# Reshaping a nanobody against a DUF1905 domain-containing protein

Target, a DUF1905 domain-containing protein from the Terrabacteria group: MHIVFDGEIIFWRGPAPWYFVTVPEVESREIKAISNVVTYGWGVIPVRVRIGDTEWKTSLFPKDDRYLVPIKADIRKAEQLEEGDEVTVELEIQE

Starting nanobody: QVQLVESGGGLVQPGRSLRLSCAASGYSDVPMFDAWYRQAPGKQRELVASIIIFGKKNYADSVKGRFTISRDNGKNTVYLQMNSLKPEDTAVYYCNVDGLDYWGQGTQVTVSS

Predicted complex (target, then binder):
Amino acid sequence: MHIVFDGEIIFWRGPAPWYFVTVPEVESREIKAISNVVTYGWGVIPVRVRIGDTEWKTSLFPKDDRYLVPIKADIRKAEQLEEGDEVTVELEIQE
Amino acid sequence: QVQLVESGGGLVQPGRSLRLSCAASGYSDVPMFDAWYRQAPGKQRELVASIIIFGKKNYADSVKGRFTISRDNGKNTVYLQMNSLKPEDTAVYYCNVDGLDYWGQGTQVTVSS
Repeated sequence: MHIVFDGEIIFWRGPAPWYFVTVPEVESREIKAISNVVTYGWGVIPVRVRIGDTEWKTSLFPKDDRYLVPIKADIRKAEQLEEGDEVTVELEIQE
Repeated sequence: QVQLVESGGGLVQPGRSLRLSCAASGYSDVPMFDAWYRQAPGKQRELVASIIIFGKKNYADSVKGRFTISRDNGKNTVYLQMNSLKPEDTAVYYCNVDGLDYWGQGTQVTVSS
């Protein structure tokens, strides 16, 4: 499954600080429809992500009927990303 | 390289407790997802417990109420507190971070009279 969307980078303080992009509602429903096949447990989904010229592996995790895409620190540095930036996100989920 | 080291297993009597630890190294961020799996002889590896970065915890029905997963971000260590152990909990226990295909040697838990 290949998904492309635009989203805003959000900061979450939490138990540890993380940056995310939220998958939009329509795309989240498409991902949820295949979650039972692609999840490695409790709705957490392995994914390949691309922003700009950088591609990496991570996981989608479910929150509030959507999915969050974590943006690791080395990715943010490479693409010069900050909280509030609008980015185009490409997801590849292996079925 | 990501390295996972499980510890804290042993031989215990039914009804006793053990606390497993998993130390991760070579991983540059705090994991978003930590999990414990177990594999008994002749069975497939099964997911036992997980904790996500927001603190939400999930458990297999067979261990719910007896096992508790937790994480110390300062030590980059995830724990599994196993109370009221039963013979069916006998297995090699493995930790996993972010669902990646990196596995340690595991730690043996044996519950027997």

Numbering is sequential along each chain, without an antibody scheme.

The site was largely aromatic. The binder's CDR1 residue M32 and CDR2 residues I53 and F54 covered a patch formed by target strand residues W12, W18, F20, F61, L68 and P70. In a target loop, Y40 met binder F33, while W42 met binder L47, S50 and N58. Target A73 and R76 lay in a nearby helix.

All structures and binding effects here came from computation, not experiment. Each variant was built on the baseline, meaning the best design so far, and only improvements were carried forward.

## 1. M32->L

When M32->L was introduced into the baseline, predicted binding was essentially unchanged. Methionine had rested against target W18, F20, F61 and P70. Leucine is similarly hydrophobic and may have substituted adequately, although this variant could not be placed reliably. M32 stayed.

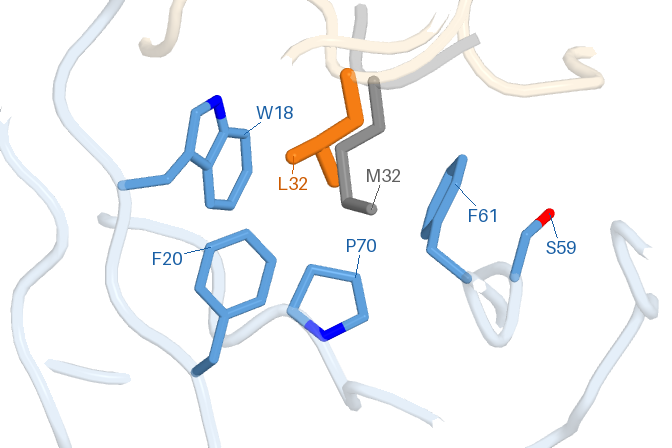
M32->L, with the old side chain gray, the new one orange, and target residues including W18, F20 and F61 blue. In every panel, a dashed line is a polar contact in that particular model; a bond that most other predictions lack is treated as absent in the text.

## 2. S50->T, I53->T and N58->D

Modelled binding for the S50->T, I53->T and N58->D variant seemed weaker than the baseline's. In CDR2, S50 and N58 had touched target W42, and I53 target W12, A16 and W18. Added polarity may have suited these nonpolar partners poorly, but the pose was uncertain and no change was isolated.

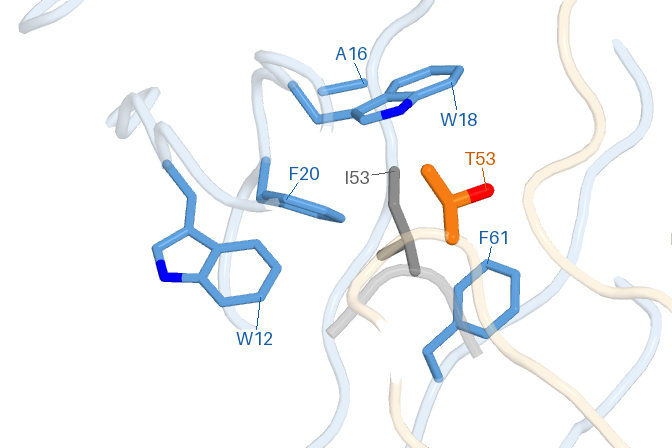
I53->T beside target W12, A16 and W18.

## 3. F54->Y

The binder was modified through F54->Y, and its predicted affinity held about steady. Tyrosine kept target W12 and K63 while exchanging F20 and L68 for W18, suggesting that either aromatic ring could serve. F54 stayed.

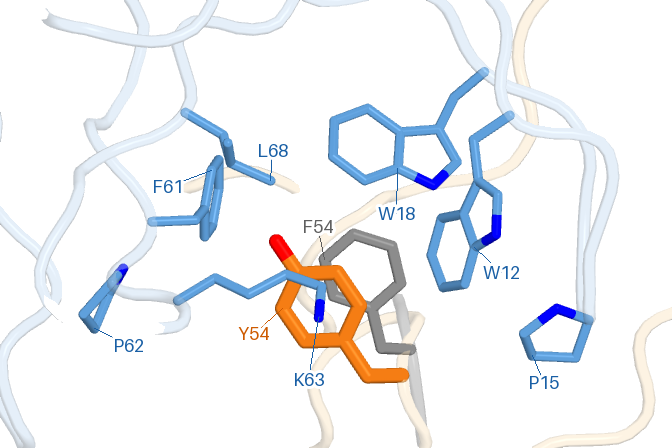
F54->Y among target W12, W18, K63 and L68.

## 4. F54->I

With F54->I introduced, computed binding weakened. Phenylalanine had spanned target W12, F20, K63 and L68, whereas isoleucine gave no dependable pose. Since tyrosine was tolerated, this spot probably needed a flat ring as well as hydrophobicity.

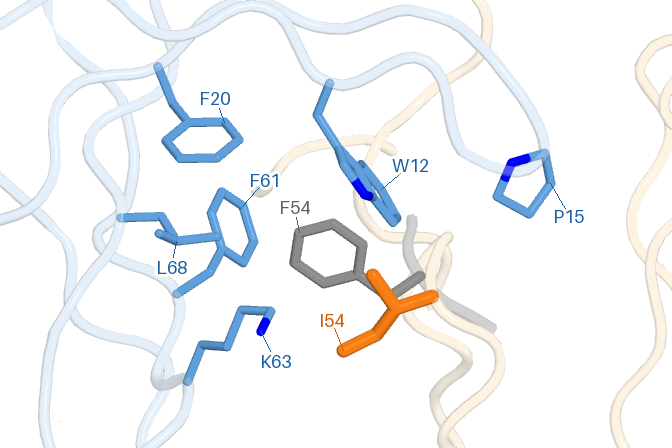
F54->I near target W12, F20, K63 and L68.

## 5. I52->T

Predicted binding for the I52->T variant appeared stronger than the baseline's. This CDR2 isoleucine had only grazed target F61, and the smaller, polar threonine made no lasting contact, so the contacts did not explain the gain. T52 entered the baseline.

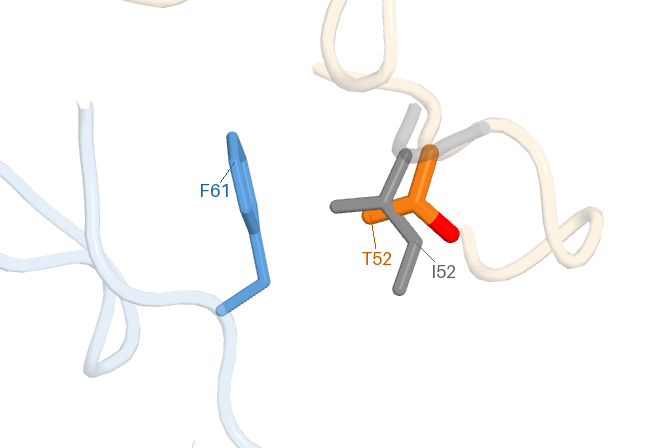
I52->T beside target F61.

## 6. M32->F

M32->F was applied next, and expected affinity rose. Phenylalanine retained methionine's contacts with target W18, F61 and P70 and also reached L68. A broad, rigid ring plausibly filled this aromatic patch better than a flexible chain. F32 was carried forward.

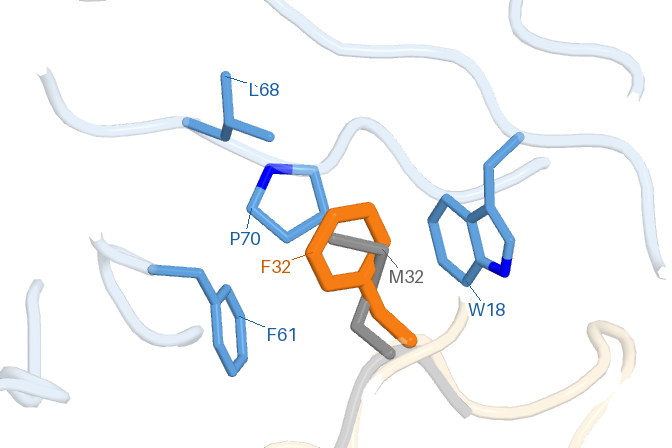
M32->F among target W18, F61, L68 and P70.

## 7. F32->L and F33->I

When F32->L and F33->I were introduced into CDR1, modelled binding weakened. Leucine traded target L68 for F20, while isoleucine kept target F61 but lost Y40 and V44. Removing both rings probably left less nonpolar surface covered.

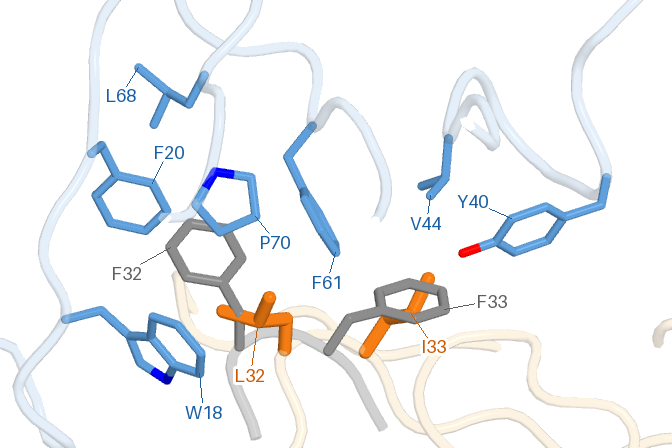
F32->L and F33->I with target F20, Y40, V44, F61 and L68.

## 8. F32->L, I53->V and D98->E

Computed binding for the F32->L, I53->V and D98->E variant fell below the baseline's. Leucine again lost target L68, and the shorter valine kept target A16 but lost W12 and W18. In CDR3, a backbone hydrogen bond to target S59 gave way to a salt bridge with target K72, which did not rescue the combination.

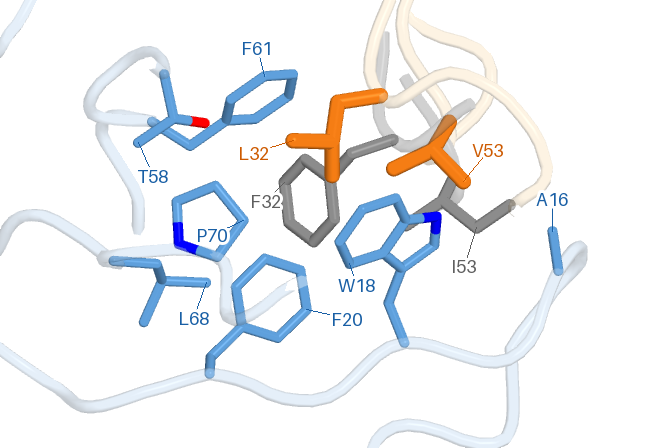
F32->L and I53->V with target A16, W18, F61 and L68.

## 9. F32->L

The binder received F32->L alone, and its predicted affinity fell. Leucine touched target W18, F20, F61 and P70 but missed L68. This fitted the earlier results, in which leucine matched methionine and phenylalanine surpassed it, perhaps through greater reach.

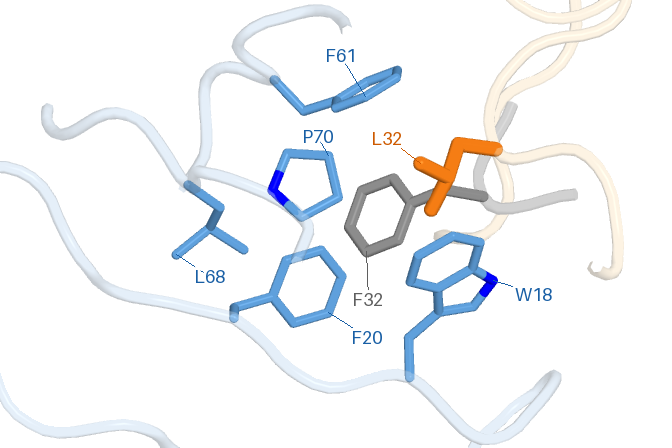
F32->L among target W18, F20, F61, L68 and P70.

## 10. D29->W and F54->K

When D29->W and F54->K were introduced, predicted binding weakened sharply, and no trustworthy pose emerged. In CDR1, D29 had touched target W18 and hydrogen-bonded to the target's A73 backbone. Bulky tryptophan may have disrupted that bond, while lysine put a charge where F54 had met mostly hydrophobic partners. Either could have been responsible.

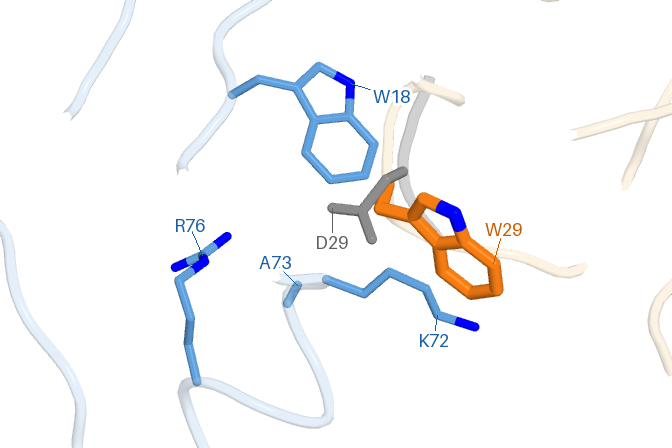
D29->W, laid onto the earlier design's pose, near target W18, K72, A73 and R76.

## 11. G99->R

Modelled affinity for the G99->R variant seemed lower than the baseline's. This CDR3 glycine had only brushed target Y40 and S59. Arginine lay against target Y40 and P46, but binder F32 lost target L68, so the local gain may have cost a better fit elsewhere.

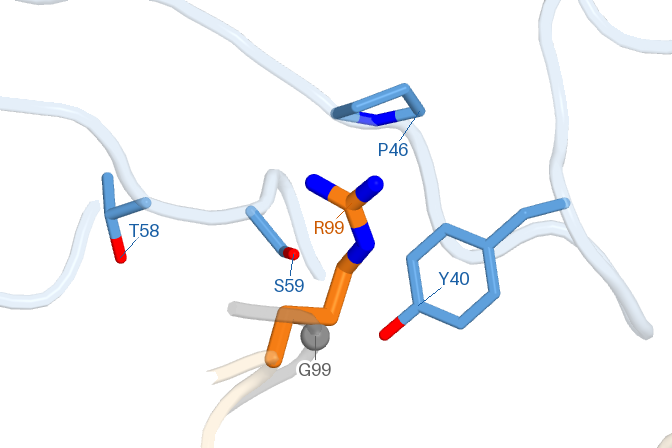
G99->R near target Y40, P46 and S59.

## 12. F32->V

The binder was altered through F32->V, and its computed affinity dropped. Valine kept target W18 and F61 but lost L68 and P70, apparently being too short to span the patch.

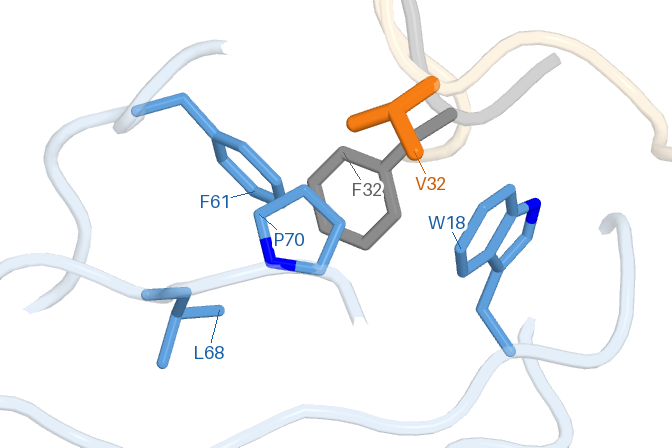
F32->V among target W18, F61, L68 and P70.

## 13. D29->E, F32->L and G99->Y

When D29->E, F32->L and G99->Y were introduced together, predicted binding improved, and all three joined the baseline. The longer glutamate preserved aspartate's interactions, leaned against target K72 and A73, and formed a salt bridge with target R76. Tyrosine settled against target Y40 and P46.

Leucine again swapped target L68 for F20. Because that change had been unfavorable alone, the gain probably came from E29, Y99 or both.

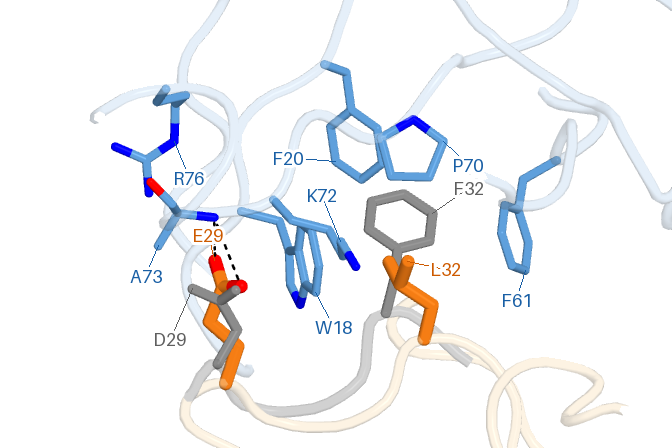
F32->L and D29->E with target W18, F61, K72, A73 and R76.

## 14. N58->K and D101->E

Computed binding for the N58->K and D101->E variant was far weaker than the baseline's. Lysine stayed against target W42 and added a hydrogen bond to its backbone. CDR3 position 101, previously without a steady partner, just grazed target K57. These contacts did not account for the loss.

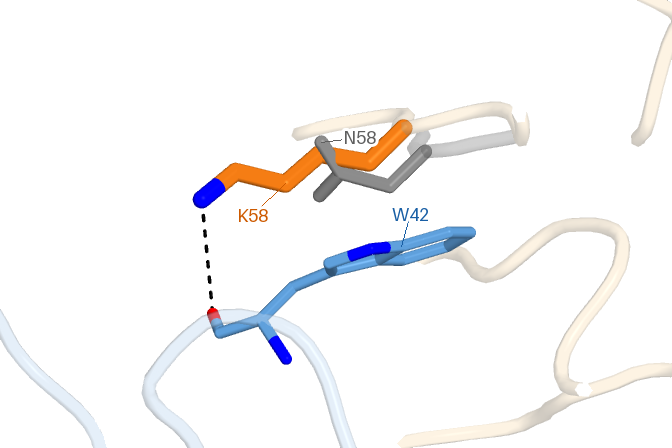
N58->K beside target W42.

## 15. E29->Q, F33->Y and Y59->M

The binder took on E29->Q, F33->Y and Y59->M, and its expected affinity fell. Neutral glutamine kept the hydrogen bond to target A73 but lost the K72 contact and R76 salt bridge. Binder Y33 lost target Y40 and V44, while CDR2 position 59 still only skimmed target W42. The missing charge was a plausible cause, though not isolated.

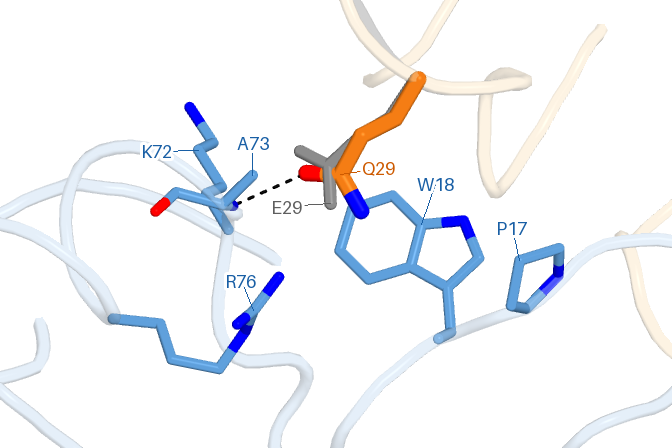
E29->Q near target W18, K72, A73 and R76.

## 16. D98->E

When D98->E was introduced alone, modelled binding weakened. Aspartate had no stable target contact in this baseline, whereas glutamate formed a salt bridge with target K72. That left the loss unexplained, although exposed ion pairs often fail to repay the cost of shedding water.

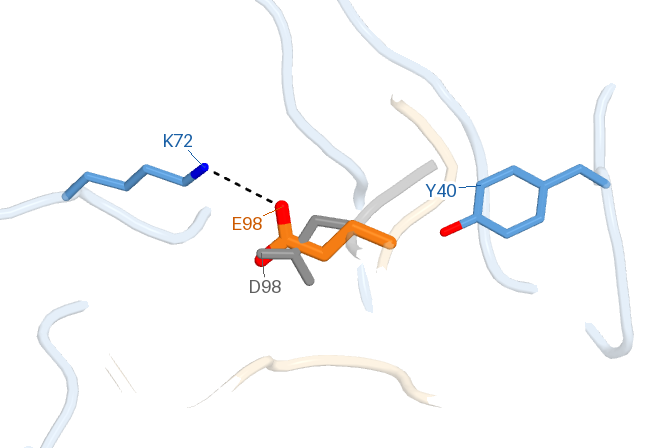
D98->E near target Y40 and K72.

## 17. V30->R and F33->L

Predicted binding for the V30->R and F33->L variant appeared stronger than the baseline's, and both CDR1 changes were kept. Like valine, arginine touched target A16 and made a backbone hydrogen bond to target W18. Leucine retained target F61 but released Y40 and V44, and binder Y99 now reached V44. The smaller residue may have made room for that tyrosine, but neither change was tested alone.

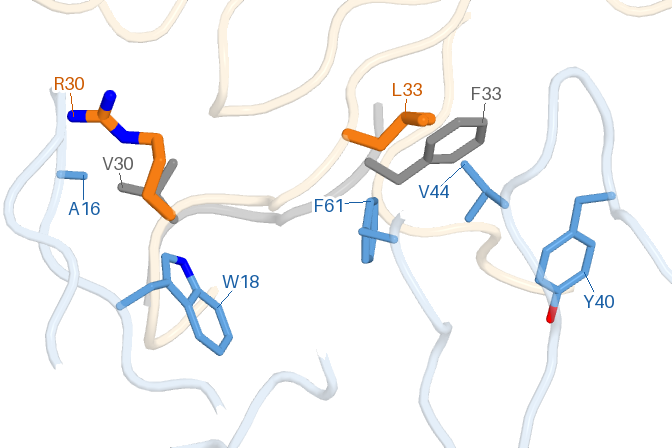
F33->L and V30->R with target A16, W18, Y40, V44 and F61.

## 18. I53->V and Y99->R

The binder was modified through I53->V and Y99->R, and its computed affinity fell. Valine exchanged target W12 and W18 for A16. Arginine kept target Y40 but lost V44, while binder L33 gained target Y40. Poorer hydrophobic coverage at either changed position could explain the decline.

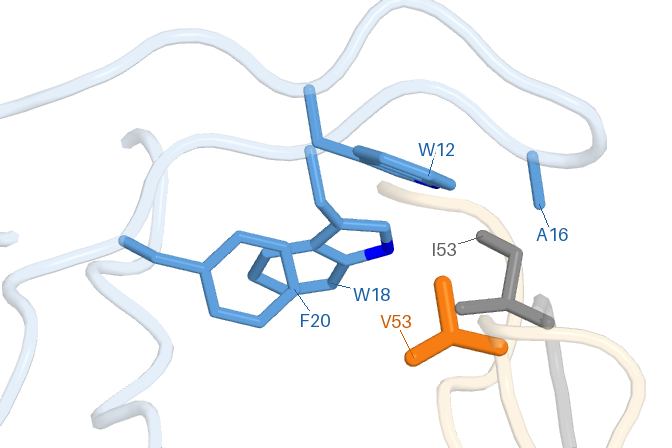
I53->V beside target W12, A16, W18 and F20.

## What this target wants from a binder

The best design was variant 17: QVQLVESGGGLVQPGRSLRLSCAASGYSERPLLDAWYRQAPGKQRELVASITIFGKKNYADSVKGRFTISRDNGKNTVYLQMNSLKPEDTAVYYCNVDYLDYWGQGTQVTVSS

It carried D29->E, V30->R, M32->L, F33->L, I52->T and G99->Y. It was predicted to bind far better than the starting nanobody, with moderate confidence in the modelled interface.

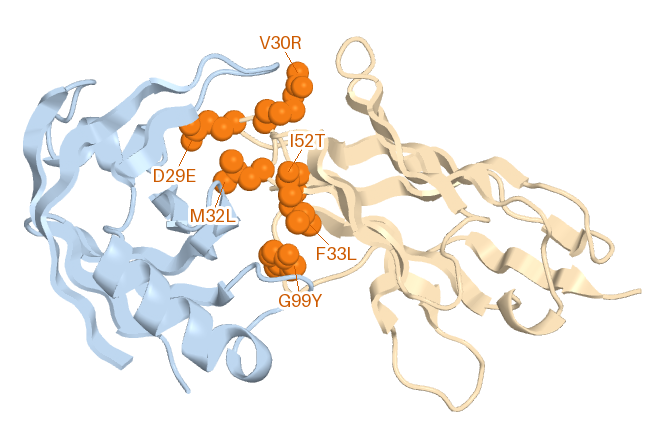
The final complex, with the target pale blue, the binder pale orange and side chains that differ from the start as orange spheres.

The predictions favored hydrophobic coverage of the target's strands: an aromatic ring at binder position 54, isoleucine at 53 against target W12 and W18, and a large nonpolar residue at binder position 32. Phenylalanine did best there in direct comparisons, although leucine survived within a successful combination.

Around that core, the favored combinations placed binder E29 against target R76 and binder Y99 against target Y40 and V44, alongside binder R30 and L33. Binder T52 helped for unclear reasons, while L47, S50 and N58 remained against target W42.

The predictions disfavored valine at binder position 32, isoleucine at 54, glutamate at 98 and arginine at 99, as well as combinations that shortened 53, removed the charge at 29, or put lysine at 54 or 58. An added hydrogen bond or salt bridge did not by itself ensure stronger predicted binding.